Substitutions in a minibinder against PhoP

A loop tryptophan is the most distinctive residue of this site on the bacterial transcriptional regulator PhoP, where it lies near a helix bearing aromatic and charged side chains. Every structure and binding outcome described here was computed rather than measured.

Target sequence: MSGAQKTILVVDDDEDFREQMSLQLEAAGYNVVTADGEEAARRTLEDLNPDLAVIDLMMEHVDGGFTLAYRLKKRQPPVPVIMITAVASETGLDFASAAASESGWMRVDALLSKPVRPEQLRREIARLLPE

Starting 68-residue binder: GLSRKEIIEKGIKYVKDNYGESFDEYLKERELEPDEDLINYIFFAFRAYLRKKFGKEELDKLFKYLNQ

The predicted pose of the binder on its target:
């Protein structure tokens, strides 16, 4: 249980965001691996078994965040996924409108809005990766 | 009301009935396999694809259908 440092995969095409997330999560004790898009993440995942992934919905292909989440949840064991977004409407989906109540069509492990508050992110990671 | 699983199944049926060849090609191109427990991620990915490829109007038709 307490042997290995937990590894977080951060996928976002924004270099500044990736750097800020790495610094914040490393300071919190996590090992962080980054990828700048879905394709890079897929290549990374050939040799990496992350304990959790943080995926930005606004990547080079508009569907890339959802397909990457699918792949992560299909792994054995399933990898928890935190999805982040700057603006829901930019993905062609309005998460606030579509995810209303229990009638929502999509459930992710967590959904956060940019700018991402470090304490909120750490809280969600701790919830999804209990010690 | 419909369960979340029933809503997704209804959405997938609509997609197969109206976009079947495109959906099958999409799955092959993305190397995705339908999975009953994870079909919601595929559904949302394809919705984003539909909006990009065919415009917001096509996405609105799907929402109207699912909310009947």
């Amino acid at each position: 249980m307490s042997g290995a440092q937990k590894t977080i995969l951060v996928v976002d095409d924004d270099e500044d965001f990736r750097e800020q997330m790495s610094l914040q999560l490393e300071a919190a004790g996590y090992n962080v691996v980054t990828a700048d898009g879905e394709e890079a993440a897929r290549r990374t995942l050939e040799d990496l078994n992350p304990d959790l992934a943080v995926i930005d919905l606004m990547m080079e292909h508009v569907d890339g965040g959802f397909t990457l989440a699918y792949r992560l949840k299909k792994r054995q064991p399933p990898v928890p996924v935190i999805m982040i977004t700057a603006v829901a409407s930019e993905t062609g989906l309005d998460f606030a409108s579509a995810a209303a109540s229990e009638s929502g069509w999509m459930r992710v492990d967590a959904l956060l809005s940019k700018p991402v508050r470090p304490e909120q992110l750490r809280r969600e990671i701790a919830r999804l990766l209990p010690e | 009301g419909l369960s979340r699983k029933e809503i997704i199944e209804k959405g997938i049926k609509y997609v197969k009935d109206n976009y079947g060849e495109s959906f099958d090609e999409y799955l092959k191109e993305r190397e995705l396999e339908p999975d009953e427990d994870l079909i919601n991620y595929i559904f949302f990915a394809f919705r984003a694809y539909l909006r990009k490829k065919f415009g917001k109007e096509e996405l609105d038709k799907l929402f109207k259908y699912l909310n009947q």

Initially, the binder's Ile7, Phe43 and Phe44 lay against that tryptophan, Trp105, while its Leu32, Leu38, Tyr41 and Ile42 gathered around target Tyr70. Each trial substituted binder residues in the best design so far, called the reference.

Trial 1 combined Arg4→Asp and Ala48→Gly. Arg4 had pressed against target Arg107, and Ala48 against target Val62 and Asp63. Predicted binding was stronger, and the variant became the reference. The new residues only grazed the target, but binder Tyr41 gained packing against target Arg107. Relief of repulsion between the arginines may have helped, although neither substitution was tested alone.

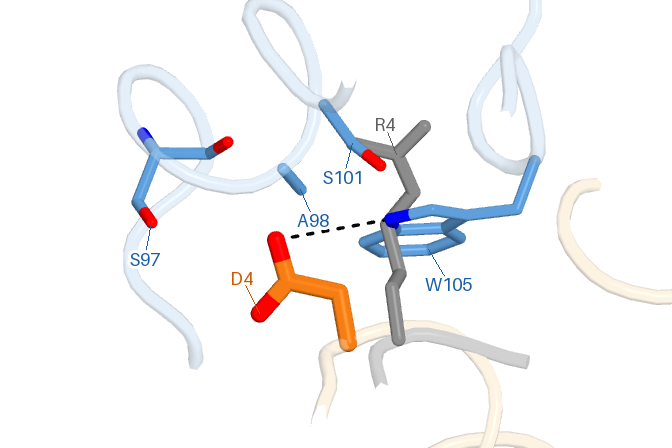
Arg4→Asp near target Ser101 and Trp105, with the old binder overlaid on the new pose (old side chain gray, new orange, target residues blue). The close-ups each come from a single predicted structure, whose polar contacts are dashed; only those that persist from model to model count as bonds in the text.

Trial 2 introduced Asp4→Glu and Asp37→Ala. Asp4 had brushed target Ser101 and Trp105, and Asp37 had formed a backbone hydrogen bond with target Arg107. The result was a predicted loss. No reliable complex emerged, so contacts could not explain it.

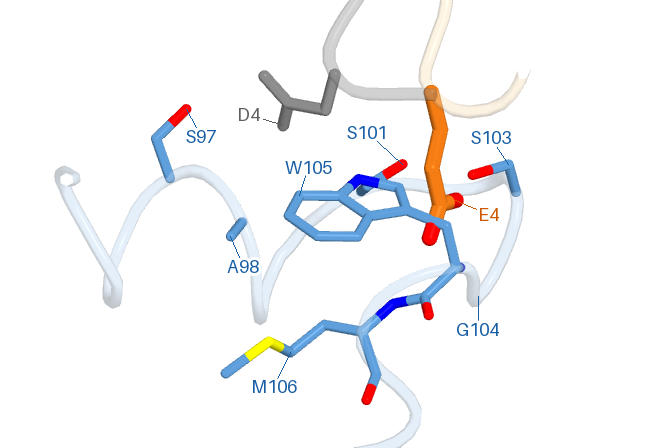
Asp4→Glu overlaid on the earlier pose, near target Ser101 and Trp105.

Trial 3 paired Lys5→Met in the first helix with Asp35→Glu in the following loop. Lys5 had skimmed target Trp105, while Asp35 had touched target Tyr70 and formed a salt bridge with Lys74. The pair was predicted to improve binding and was carried forward. Met5 rested against target Arg107, Glu35 kept the bridge, and binder Arg30 gained polar contacts with target Glu38 and Thr67, although Tyr41 lost its recently acquired packing. Methionine may suit the aliphatic stem of the target arginine.

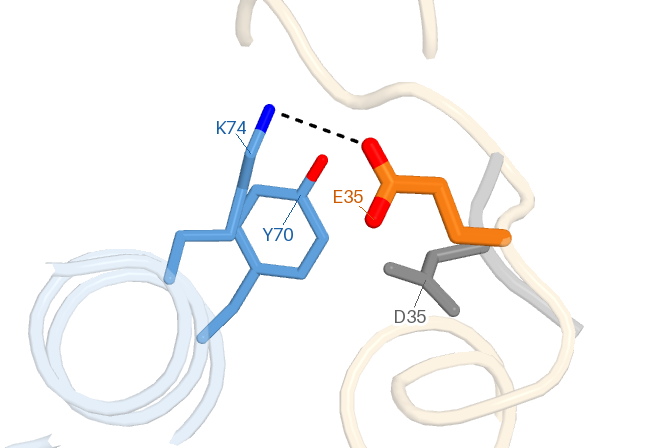
Asp35→Glu beside target Tyr70 and Lys74.

Trial 4 made Tyr26→Trp, Glu33→Leu and Glu35→Arg. Tyr26 had hydrogen-bonded to target Asp63, and the glutamates had paired with target Lys74. Predicted binding was much weaker, and the binder could not be placed with confidence. Replacing the lysine's acidic partners with a nonpolar residue and a positive one plausibly contributed.

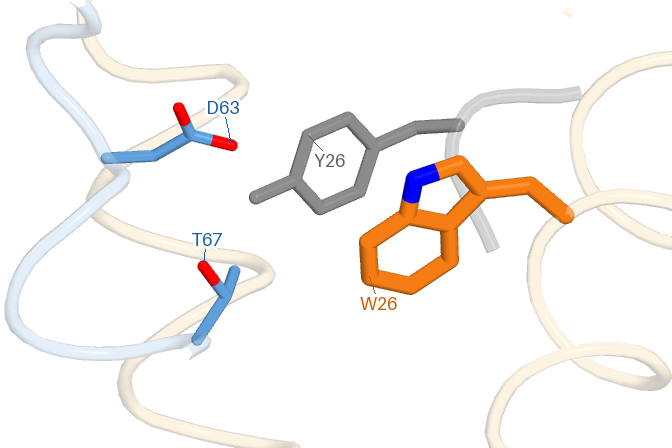
Tyr26→Trp overlaid on the earlier pose, near target Asp63 and Thr67.

Trial 5 tested Leu38→Gly and Phe63→Ile. Leu38 had nestled against target Tyr70, Lys73 and Lys74, and Phe63 against target Phe95. A large predicted loss followed, with no dependable pose. Glycine probably removed useful packing and loosened the loop, though its effect was not isolated.

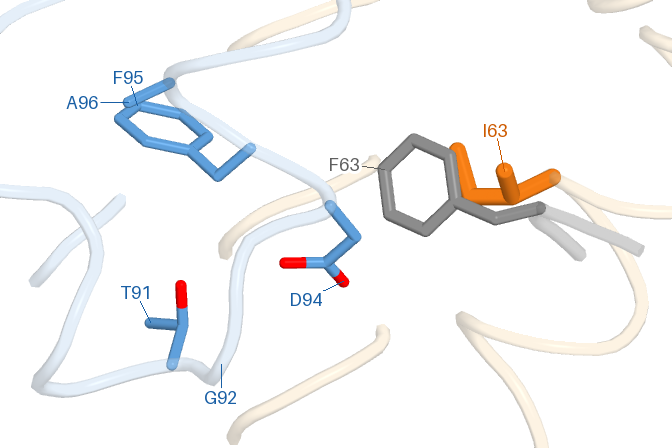
Phe63→Ile near target Gly92 and Phe95.

Trial 6 combined Tyr41→Met and Lys64→Gln. From the second helix, Tyr41 had contacted target Ala69, Tyr70, Lys73 and Val108 and hydrogen-bonded to the Arg107 backbone; Lys64 had no steady target partner. The variant was expected to be a far weaker binder. Its placement was uncertain, perhaps because flexible methionine could replace neither the ring nor its hydroxyl.

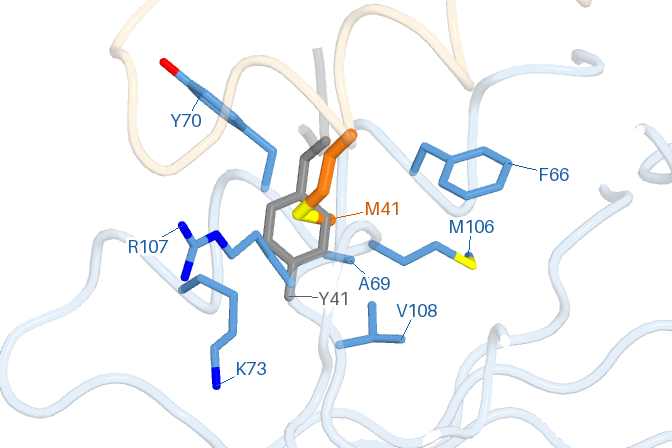
Tyr41→Met among target Ala69, Tyr70, Lys73 and Arg107.

Trial 7 brought Met5→Gln and Tyr41→Phe, altering residues that had met target Arg107 through packing and a hydrogen bond, respectively. These were predicted to impair binding. Phe41 preserved the ring's packing but lacked the hydrogen bond, Gln5 scarcely reached the arginine, and binder Leu32 lost contact with target Thr67. Either substitution could have been responsible.

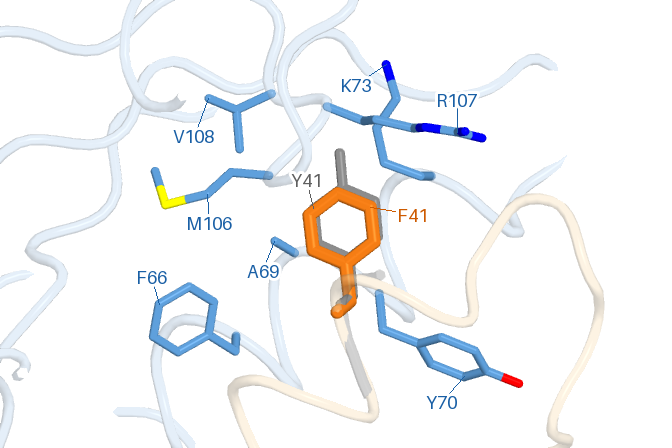
Tyr41→Phe among target Tyr70, Lys73, Met106 and Arg107.

Trial 8 paired Glu35→Asp with Gly48→Ile. Glu35 had bridged to target Lys74, and Gly48 had lightly touched target Val62. Predicted binding weakened sharply, leaving no trustworthy pose. Because aspartate had made the same bridge earlier, crowding by the branched isoleucine seemed the likelier cause.

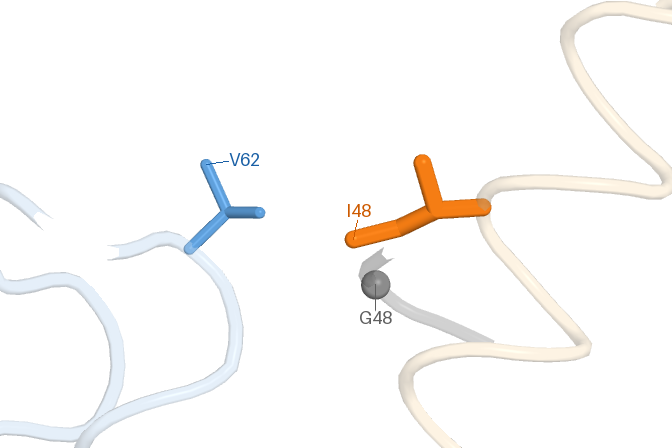
Gly48→Ile overlaid on the earlier pose, beside target Val62.

Trial 9 placed Leu32→Arg and Leu38→Lys in the loop. The leucines had lain against target Tyr70, with Leu38 also meeting target Lys73 and Lys74. The predicted loss was large, and the binding geometry was unresolved. Positive charges probably fitted poorly against an aromatic patch bordered by lysines.

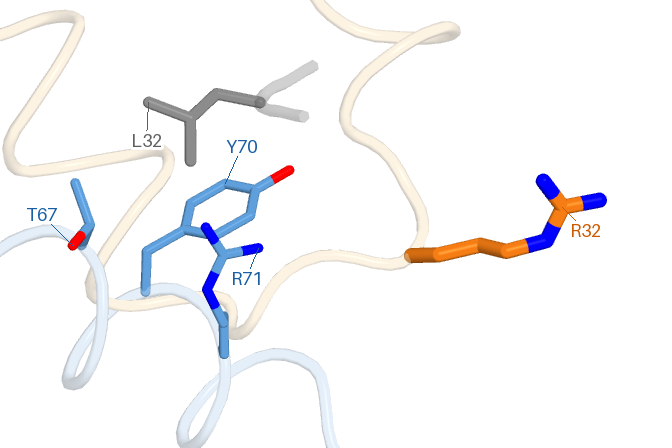
Leu32→Arg overlaid on the earlier pose, near target Thr67, Tyr70 and Arg71.

Trial 10 comprised Tyr26→Arg, Arg47→His and Asn67→Ser. Tyr26 had hydrogen-bonded to target Asp63 and Arg47 to the target Thr91 backbone, while Asn67 had no lasting contact. Together they were predicted to impair binding severely. Without a credible pose, the cause remained unclear.

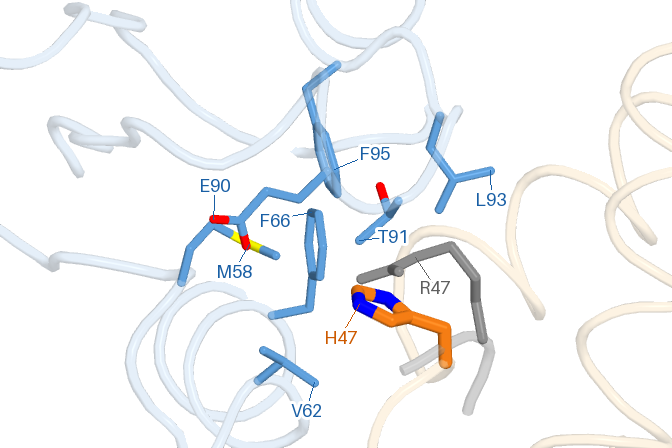
Arg47→His near target Phe66, Glu90 and Thr91.

Trial 11 introduced Asp4→Ile, Phe44→Met and Leu66→Trp. Asp4 had touched target Trp105, Phe44 had sat among target Phe66, Trp105 and Met106, and Leu66 had lacked a consistent partner. Much weaker binding was predicted, with no well-defined complex. Removing a ring from the aromatic cluster may have mattered, as may the added bulk of tryptophan.

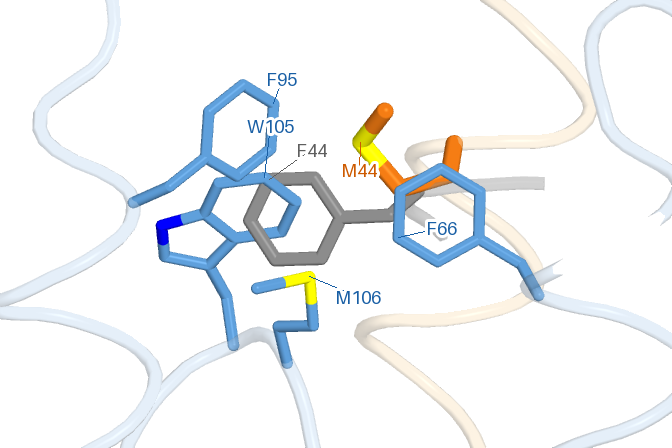
Phe44→Met among target Phe66, Phe95, Trp105 and Met106.

Trial 12 tested Arg30→Thr and Asn40→Val. Arg30 had made salt bridges to target Glu38 and Asp63, and Asn40 had hydrogen-bonded to the target backbone at Met106 and Arg107. The outcome was a large predicted loss, without a reliable arrangement of the chains. Lost polar contacts were a likely reason, since threonine is short and neutral and valine's side chain cannot form hydrogen bonds.

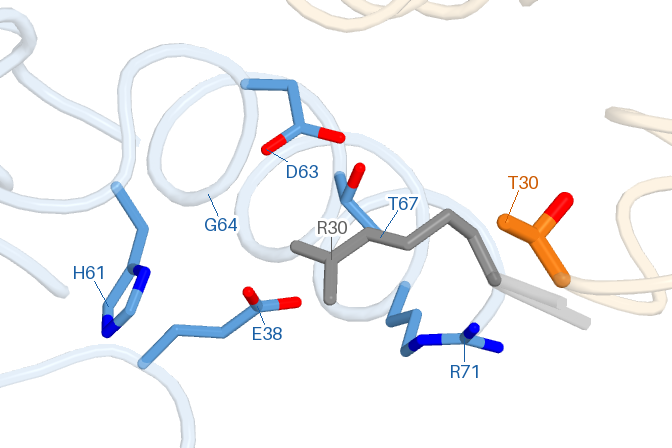
Arg30→Thr near target Glu38, Asp63 and Thr67.

Trial 13 combined Glu31→Gln, Pro34→Leu and Arg47→Ala. Glu31 had paired with target Arg42, Arg47 had bonded to the target Thr91 backbone, and Pro34 had no steady contact. A large predicted gain made this the reference. Gln31 only brushed target Tyr70 and Arg71, and neither Leu34 nor Ala47 held a contact. Elsewhere, binder Arg30, Ala45 and Tyr49 gained packing against target Thr67, Phe66 and Asp63, respectively. Removing the long arginine or the rigid proline may have let the binder settle closer.

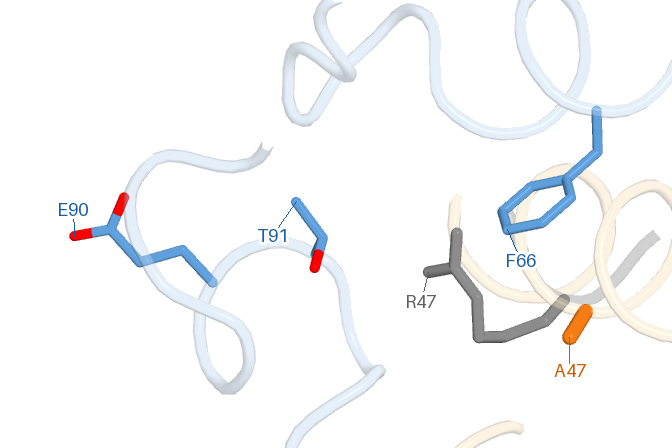
Arg47→Ala near target Phe66, Glu90 and Thr91.

Trial 14 made Tyr26→Phe, Ile42→Leu and Phe63→Asn, at positions contacting target Asp63, Tyr70 and Phe95, respectively. Predicted binding was essentially unchanged, and the reference stood. Phe26 lacked the tyrosine's hydrogen bond, Leu42 retained the packing, and Asn63 bonded to the target Gly92 backbone. New contacts from the binder's loop may have offset those lost by its Asp4 and Arg30.

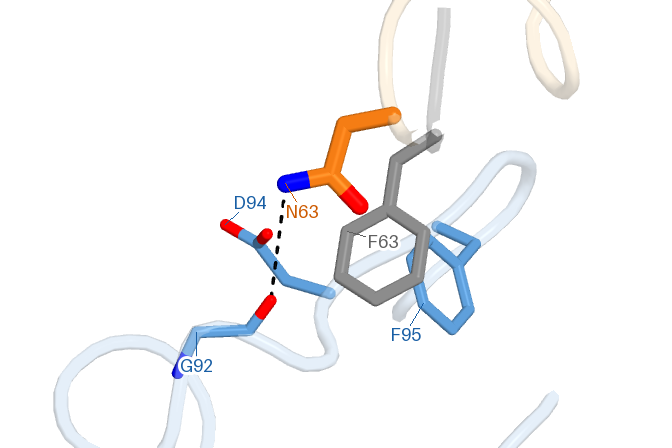
Phe63→Asn near target Gly92, Asp94 and Phe95.

Trial 15 comprised Ile8→Met, Gln31→Arg and Leu32→Met. Ile8 had leaned on target Arg107 and Leu32 on target Tyr70, while Gln31 had grazed target Tyr70 and Arg71. The variant was expected to be a weaker binder. Met8 shifted to target Trp105 and Met32 added target Thr67, but the salt bridges from binder Arg30 to target Glu38 and binder Glu33 to target Lys74 disappeared. Arg31 remained peripheral, where its charge may have been unfavorable near target Arg71.

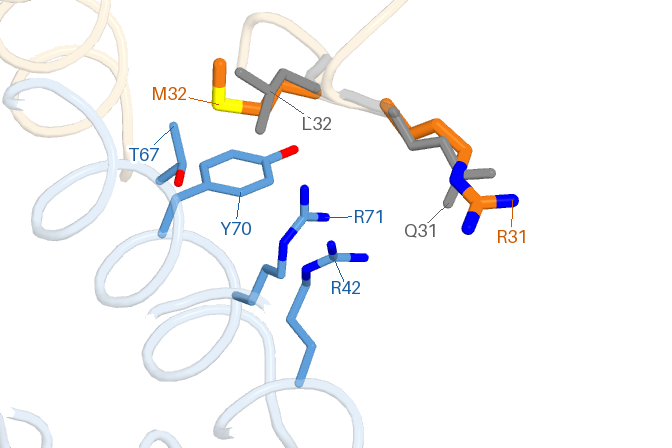
Leu32→Met and Gln31→Arg near target Arg42, Thr67, Tyr70 and Arg71.

Trial 16 paired Tyr41→Asp with Lys52→Tyr. Tyr41 had lain among target Ala69, Tyr70, Lys73 and Val108, and Lys52 had bridged to target Asp63. Predicted binding was far weaker. Asp41 formed a salt bridge with target Lys73 but no longer reached Ala69 or Val108, while Tyr52 met target His61. The new charge pair apparently could not make up for the lost ring packing and lysine bridge.

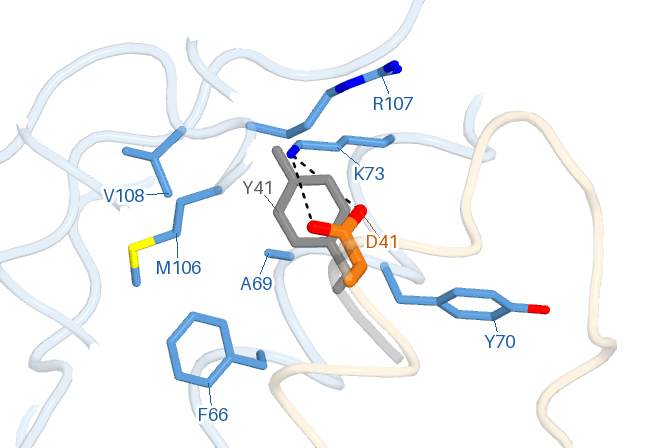
Tyr41→Asp among target Ala69, Tyr70, Lys73 and Val108.

Trial 17 tested Arg51→Val and Phe63→Asp, replacing residues that had rested on target Met59 and Phe95, respectively. A predicted loss resulted. Val51 made no steady contact, Asp63 of the binder still met target Phe95, and binder Leu66 lost target Trp105. Valine's shorter reach, or a charge beside the aromatic ring, could have been the cause.

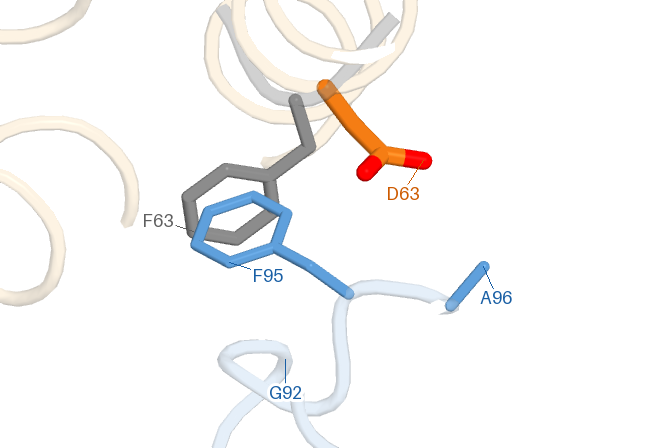
Phe63→Asp near target Gly92, Phe95 and Ala96.

The best design overall came from trial 13 and was expected to be a far stronger binder than the start. It carried Arg4→Asp, Lys5→Met, Glu31→Gln, Pro34→Leu, Asp35→Glu, Arg47→Ala and Ala48→Gly, and its interface was confidently predicted.

Final sequence: GLSDMEIIEKGIKYVKDNYGESFDEYLKERQLELEEDLINYIFFAFAGYLRKKFGKEELDKLFKYLNQ

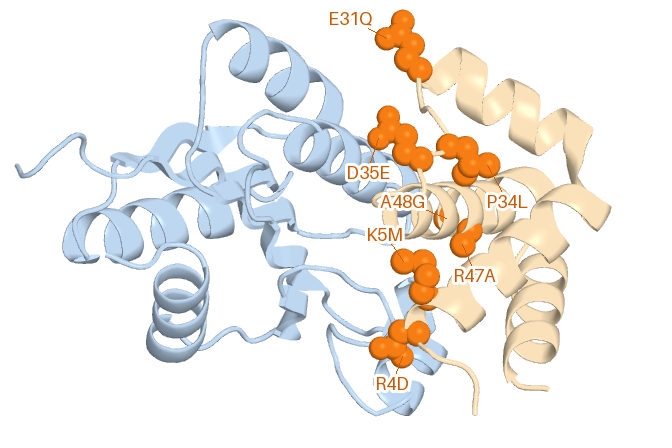
The final complex, with the target pale blue, the binder pale orange and side chains that differ from the start as orange spheres.

The predictions favored a hydrophobic center, with binder Leu32, Leu38, Tyr41 and Ile42 around target Tyr70, and binder Ile7, Phe43 and Phe44 against target Trp105. Every variant that replaced Tyr41 fared worse, suggesting a preference for tyrosine, although each carried another substitution. Around this center, the favored design had glutamates at 33 and 35 facing target Lys74, Arg30 and Lys52 facing target Glu38 and Asp63, and Asn40 bonding to the target backbone. Binder positions 26, 42 and 63 tolerated some change.

The predictions also favored small residues at binder positions 47 and 48, and aspartate and methionine at 4 and 5. Insofar as grouped substitutions could show, they argued against positive charge near target Lys74 or Arg107, bulk beside target Val62, and stripping the central leucines or aromatic rings from the binder.